Residue replacements in a nanobody against a putative Se/S carrier protein

The target is a putative Se/S carrier protein-like domain-containing protein from Clostridiaceae, possibly a single domain of it.

Target sequence: MEKEFHVITFESTHYAIMIEKKLKGKYNVQTIPTPREITASCGLSIMFQNQELDEIIQELINLEVDKNMFDIYKIVKTDKGKKAEQINWR

Starting nanobody, numbered sequentially rather than by an antibody scheme: QVQLVETGGGLVQPGGSLRLSCTASGFISSSNAMTWYRQAPGKQRELVAVIVAELDFDNYTDSVRGRFTISRDNTKNMVYLQMNSLKPEDTAVYYCNVENNDSWGQGTQVTVSS

This is the structural model for those sequences.
């Protein structure tokens, strides 16, 4: 059976900390080590589940910061491993 | 807020094993992430491992991957960290926590020394 969730990846630890602080308390988020399937400059990512995707995207759009500092990936876990698909959210 | 109690730490030789336990004071949904952290003297607290039981997902920081295993027993409201092939650099106070919880337990000391 297939399992999936989303992660936000960052170009720097500064943005990881800023976004964690923005989202914590409003949404169910968890900072995790960046999954190995993703190449990112920062080794920390923020995990959240699918039902919060649209609201979290809106939060990121509303930030007046260079959107190239963030990416969103969908992680799909199967019996054979994990794969990551970048989400077009901008 | 959930209270966490960590146990299972101790003094072991390099190459040894320990199993840490974490007991939570209240209900924790299988959809909630549970995480182990550690803090070595003079360093900031760092992520070690995360588990989300409902997603069948567990992940580890690179320095422990292949040596540590996080697991959860939802029936006992407990999380474990099985630590194998321990190294001196694993020496730290280990803490567990749950998604969106601001309270911390006292932690459990792990010391790896010959």
């Amino acid at each position: 059976m297939e399992k999936e969730f989303h992660v936000i990846t960052f170009e720097s630890t500064h943005y990881a900390i800023m976004i964690e602080k923005k989202l914590k308390g409003k949404y169910n988020v968890q900072t995790i080590p960046t999954p190995r399937e993703i190449t990112a400059s920062c080794g920390l990512s923020i995990m959240f589940q699918n039902q919060e995707l649209d609201e979290i995207i809106q939060e990121l759009i509303n930030l007046e910061v260079d959107k190239n500092m963030f990416d969103i990936y969908k992680i799909v876990k199967t019996d054979k491993g994990k794969k990551a698909e970048q989400i077009n959210w901008r | 807020q959930v209270q966490l109690v960590e146990t299972g730490g101790g003094l072991v030789q390099p190459g040894g094993s320990l199993r840490l336990s974490c007991t939570a004071s209240g209900f924790i949904s299988s959809s909630n992430a549970m995480t182990w952290y550690r803090q070595a003297p003079g360093k900031q607290r760092e992520l070690v491992a995360v588990i989300v039981a409902e997603l069948d997902f567990d992940n580890y920081t690179d320095s422990v991957r292949g040596r540590f295993t996080i697991s959860r027993d939802n029936t006992k409201n407990m999380v474990y960290l099985q630590m194998n092939s321990l190294k001196p650099e694993d020496t730290a106070v280990y803490y567990c926590n749950v998604e969106n919880n601001d309270s911390w337990g006292q932690g459990t000391q792990v010391t790896v020394s010959s």

All structures and changes in binding described here are computed predictions, and none has been measured.

The first step makes A33Y+L55R in the starting nanobody, our initial reference, and gives a large predicted loss. In the reference, A33 of CDR1 sits against target Q30, and L55 of CDR2 rests on the ring of target F5. The variant cannot be placed reliably, so its new contacts are unknown. Tyrosine may be too big for the space an alanine occupies, and arginine brings a charge to a hydrophobic contact. Either could be responsible, and neither is kept.

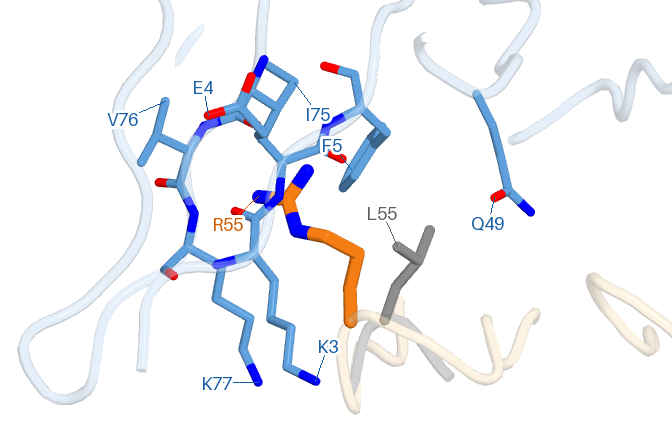
L55R near target K3, F5 and K77, with the variant laid onto the earlier pose, the old side chain gray, the new one orange and target residues blue. Dashes in these pictures mark polar contacts in a single prediction; only those that persist from model to model count as bonds in the text.

Next comes L55D+D56L, also a large predicted loss. In the reference these CDR2 neighbours do different jobs: L55 covers target F5, while D56 holds target K77 through a salt bridge and a hydrogen bond from its own backbone. No dependable complex emerges for the variant. A plausible reading is that the chemistry is now back to front, with a carboxylate facing the aromatic ring and a hydrocarbon facing the lysine.

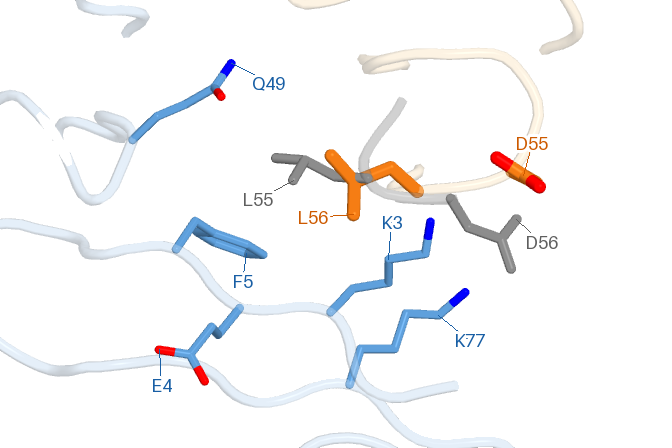
D56L and L55D, laid onto the earlier pose, with target K3, F5 and K77.

S31W+D56K produces a predicted loss. The backbone of S31, in CDR1, hydrogen-bonds to target Q49 in the reference. Tryptophan could in principle keep that bond, but its bulk has to go somewhere. Lysine at 56 would set a positive charge beside target K77, where the aspartate had been its partner. Repulsion is a reasonable suspicion, although the variant's position is too uncertain to confirm it.

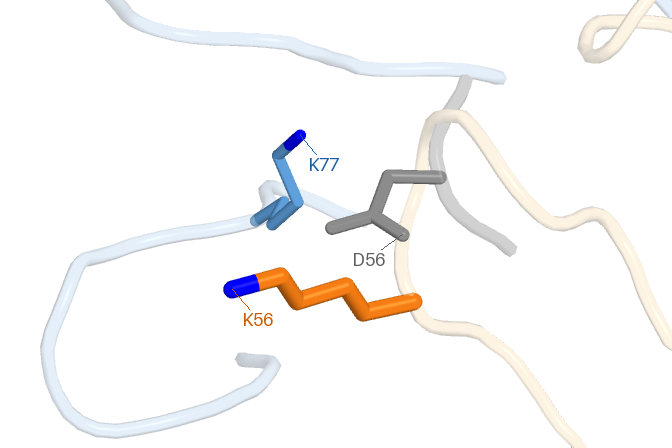
D56K shown with target K77.

With D56F+E99Y the result is a predicted loss. Phenylalanine cannot form the salt bridge to target K77. E99, in CDR3, only grazes target N28, V29 and Q30, and a ring may fit poorly along that largely polar stretch. Without a trustworthy model of the complex, the two effects cannot be separated, and the starting design remains the reference.

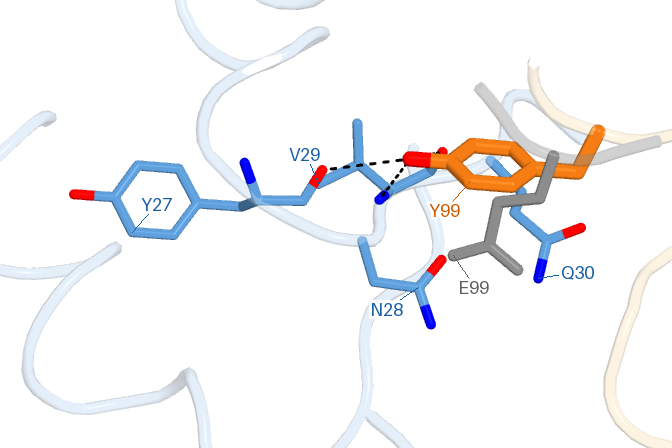
E99Y beside target Y27, N28, V29 and Q30.

A predicted loss follows L55Y+N59D. Tyrosine might seem a natural partner for target F5, but it is longer and more rigid than the leucine it replaces. N59, further along CDR2, hydrogen-bonds to the backbone of target P33. Proline has no backbone NH, so the asparagine must be the donor, a role that a charged aspartate cannot fill. That is an inference from the reference, since the variant finds no clear binding mode.

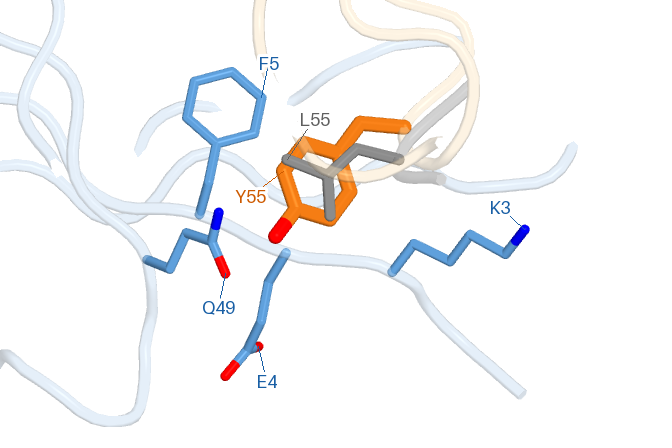
L55Y with target K3, E4, F5 and Q49.

The step T35D+D102T leads to a predicted loss. T35, in CDR1, lies just within reach of target Q30, and D102, in CDR3, forms a salt bridge with target K24. Threonine at 102 gives up that charge pairing, while aspartate at 35 may put a charge where it is poorly solvated. The model does not settle on an arrangement that would show which matters more.

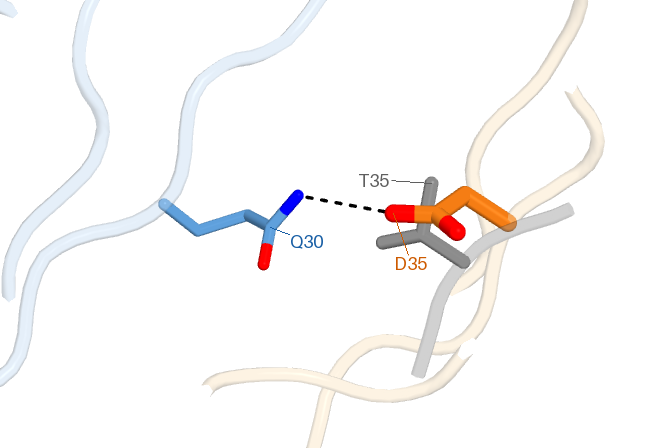
T35D next to target Q30.

V50A+F57I shrinks two hydrophobic side chains in CDR2 and comes out as a predicted loss. In the reference, V50 leans on target I32, and F57 spans target F5, I32 and M47, a nonpolar patch on the target's strands. The variant is not docked with any certainty. Both new residues are still hydrophobic, so the likely trouble is that they fill the space over this patch less completely.

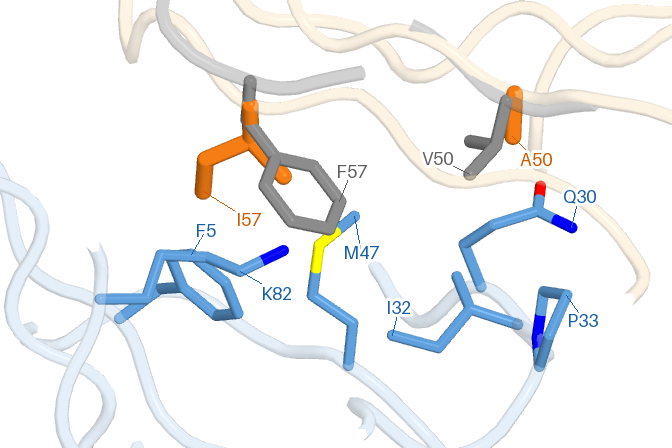
F57I and V50A, laid onto the earlier pose, with target F5, I32, P33 and M47.

S30I+D56E brings a predicted gain. Position 30, in CDR1, has no persistent contact with the target as either serine or isoleucine. E56 keeps the backbone hydrogen bond to target K77, but now lies against the lysine instead of forming a salt bridge. The contacts do not really explain the gain, though they suggest that this salt bridge is dispensable. Both replacements enter the reference.

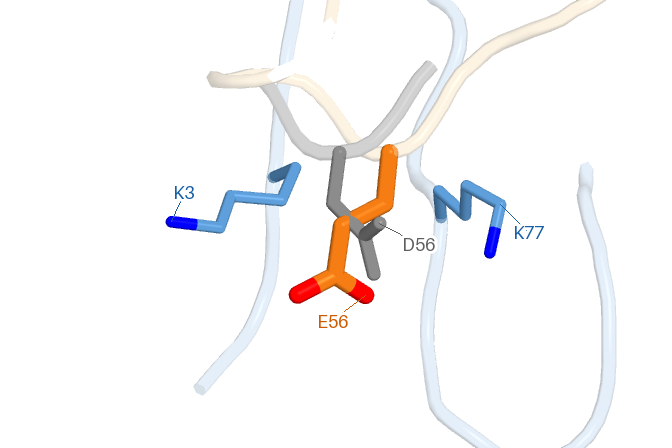
D56E with target K3 and K77.

On that background, L55Y+D58Y gives a large predicted loss. L55 had been covering target F5, and its CDR2 neighbour D58 only brushed target K82. No convincing complex is found with the two tyrosines. L55Y has now fared badly with two different partners, which points toward a poor fit at 55, though removing an acid near a target lysine could contribute too.

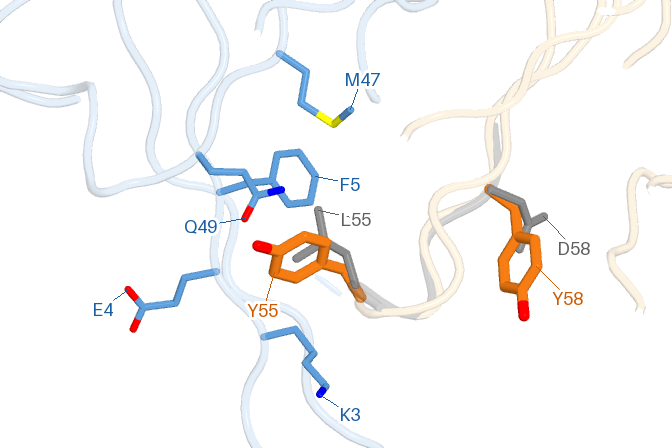
L55Y and D58Y, laid onto the earlier pose, with target K3, F5, M47 and Q49.

For N59F+E99Q the outcome is a predicted gain. F59 trades the hydrogen bond to target P33 for nonpolar contact with target F5, I32 and P33. The binder's F57 shifts as well, leaving target I32 and M47 for K3, I75 and K77. In CDR3, where E99 was marginal, Q99 hydrogen-bonds to target N28 and the backbone of V29, and lies against Q30. An amide can both donate and accept hydrogen bonds, which probably suits this polar stretch. Either replacement could account for the gain, and the pair is carried forward.

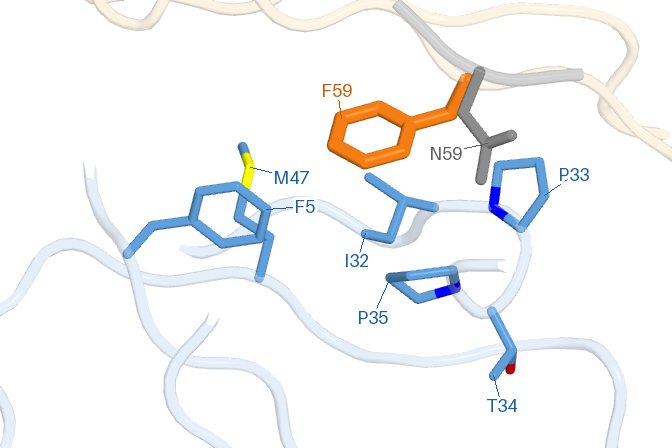
N59F among target F5, I32, P33 and M47.

T35I+F59N, which puts the asparagine back at 59, yields a predicted gain and becomes the reference. I35 makes firm contact with target Q30, which threonine had scarcely reached. N59 leaves the hydrophobic patch and hydrogen-bonds to the backbone of target P33 and T34, while the binder's F57 returns to target I32 and lets go of K3, I75 and K77. So a ring at 59 is not required. Over the last two steps the net change is T35I+E99Q, which together improve on the design that lacked them.

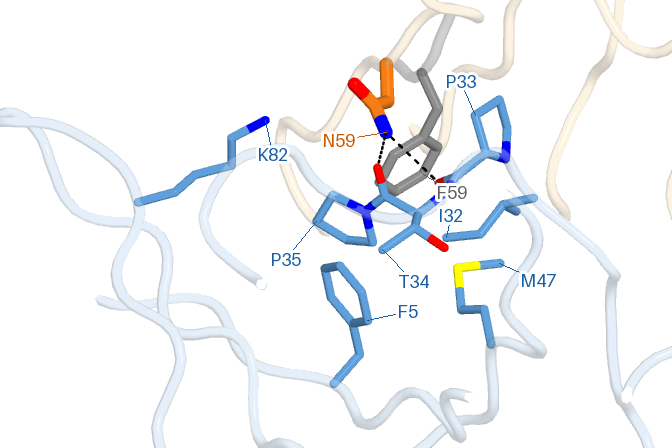
F59N with target F5, I32, P33 and T34.

E56W+Q99I results in a large predicted loss. By now E56 is only loosely associated with target K3 and K77, and tryptophan lies more closely against both. I99 touches target N28, V29 and Q30, but cannot make the hydrogen bond that Q99 made to N28. More contact therefore need not mean stronger predicted binding. The likely costs are a polar group left without its partner and an acid removed from between two lysines.

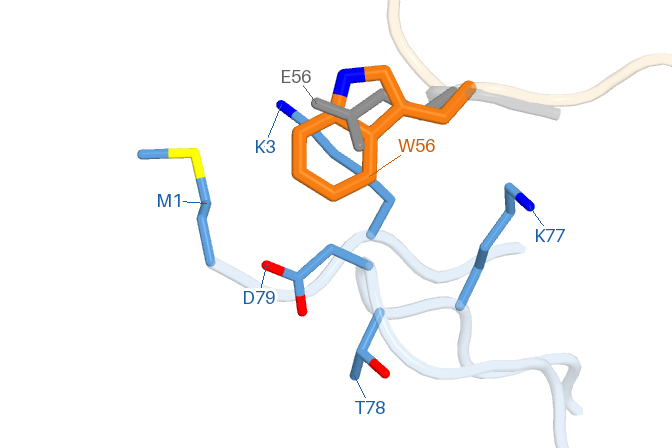
E56W near target M1, K3, K77 and D79.

N32L+F57Y leaves predicted binding essentially unchanged. Position 32, in CDR1, stays at the fringe of target N28 whether it is asparagine or leucine. Y57 keeps the phenylalanine's contacts with target F5 and K82, but loses the one with I32. The added hydroxyl seems tolerable in this setting, with no evident benefit, and the reference stays as it is.

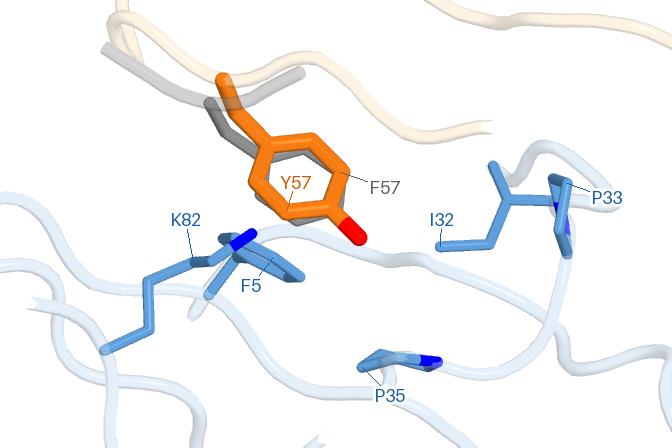
F57Y with target F5, I32, P33 and K82.

A large predicted loss comes with A33L+I35M. In the reference, A33 lightly contacts target Q30 and M47, and I35 sits against Q30. Both CDR1 replacements reach further toward the same glutamine, and the variant has no well-defined position on the target. Crowding is a plausible cause, consistent with the earlier result for tyrosine at 33, although neither enlargement of A33 was tested alone.

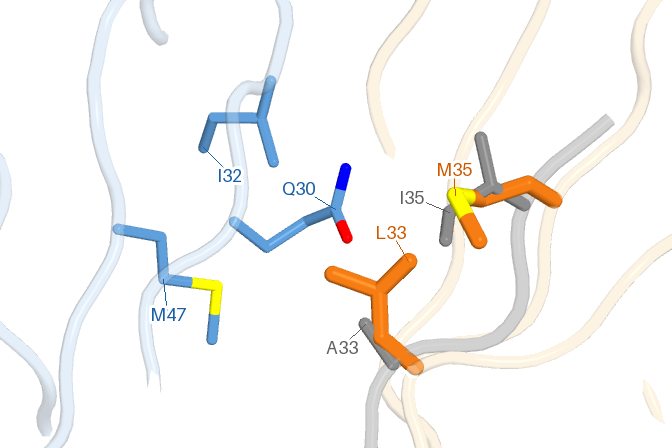
A33L and I35M beside target Q30, I32 and M47.

I35F+L55I is likewise a large predicted loss, and the new contacts cannot be read with confidence. Phenylalanine may be too large where I35 meets target Q30. Isoleucine at 55 has the same volume as leucine, but branches closer to the backbone, which could alter the turn of CDR2 or its fit against target F5. Both sites stay hydrophobic, so shape is the likelier problem.

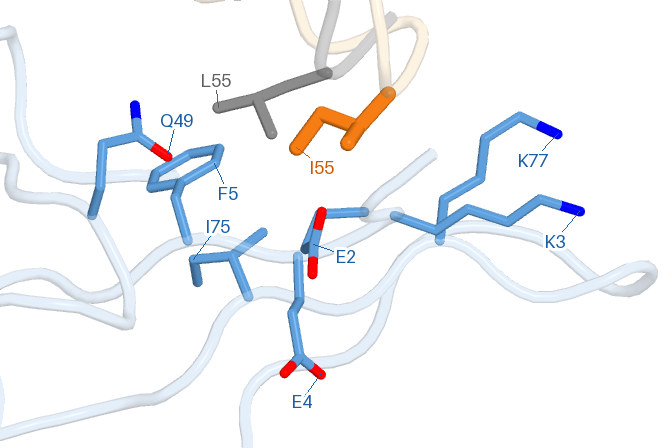
L55I with target K3, F5, I75 and K77.

The step F57Y+Q99E ends in a large predicted loss. In the reference, F57 contacts target F5, I32 and K82, while Q99 hydrogen-bonds to N28 and rests against Q30. The variant gives no reliable complex. Because F57Y was tolerated alongside N32L, suspicion falls mainly on Q99E, which swaps the amide for a charge. Earlier references did accommodate E99, so its cost may depend on neighbours such as I35.

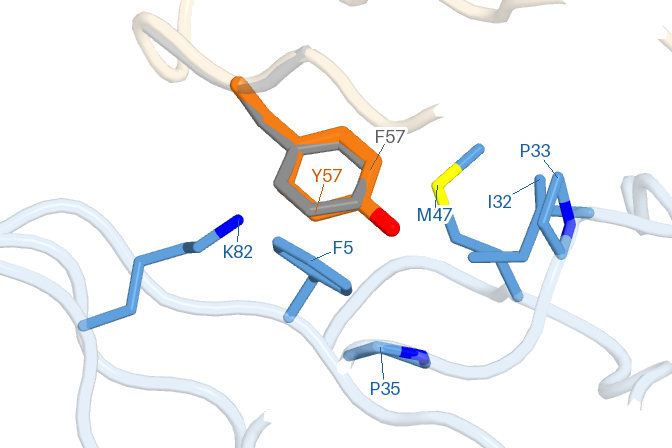
F57Y, laid onto the earlier pose, with target F5, I32, M47 and K82.

The best design overall is the reference reached with T35I+F59N, which differs from the start by S30I+T35I+D56E+E99Q. It represents a large predicted gain over the starting nanobody, with an interface modelled at moderate confidence.

Final nanobody: QVQLVETGGGLVQPGGSLRLSCTASGFISISNAMIWYRQAPGKQRELVAVIVAELEFDNYTDSVRGRFTISRDNTKNMVYLQMNSLKPEDTAVYYCNVQNNDSWGQGTQVTVSS

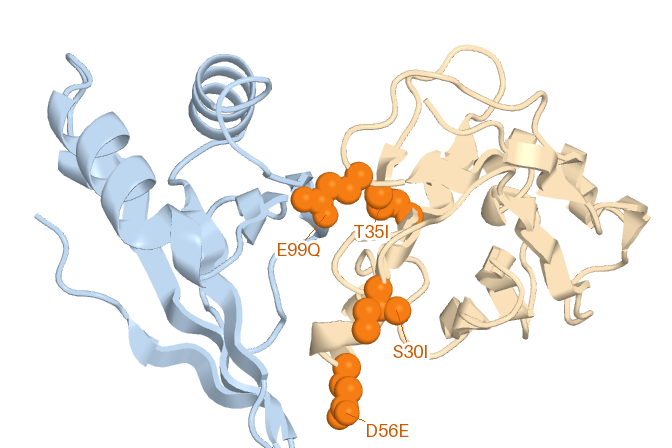
The whole final complex, with the target pale blue, the binder pale orange and the side chains that differ from the start as orange spheres.

The predictions favor a binder that covers the target's hydrophobic patch with closely fitted side chains. Framework L47 and CDR2 V50 meet target I32, V52 meets M47, L55 meets F5, and an aromatic ring at 57 bridges F5 and I32. Around the patch, they favor neutral amides: Q99 and N100 toward target N28, and N59 toward the backbone of P33 and T34, although phenylalanine is also accommodated at 59. Opposite target Q30, the preferred arrangement is isoleucine at 35 with a small residue at 33. Position 56 does best as an acid near the target's lysines, even without a lasting salt bridge.

Since every replacement came paired with another, the cautions are inferences too. The predictions argue against replacing L55, enlarging A33, shrinking V50 and F57 together, or putting a charged or longer side chain at 35. They also disfavor hydrophobic or positive residues at 56, aspartate at 59, and giving up the glutamine at 99.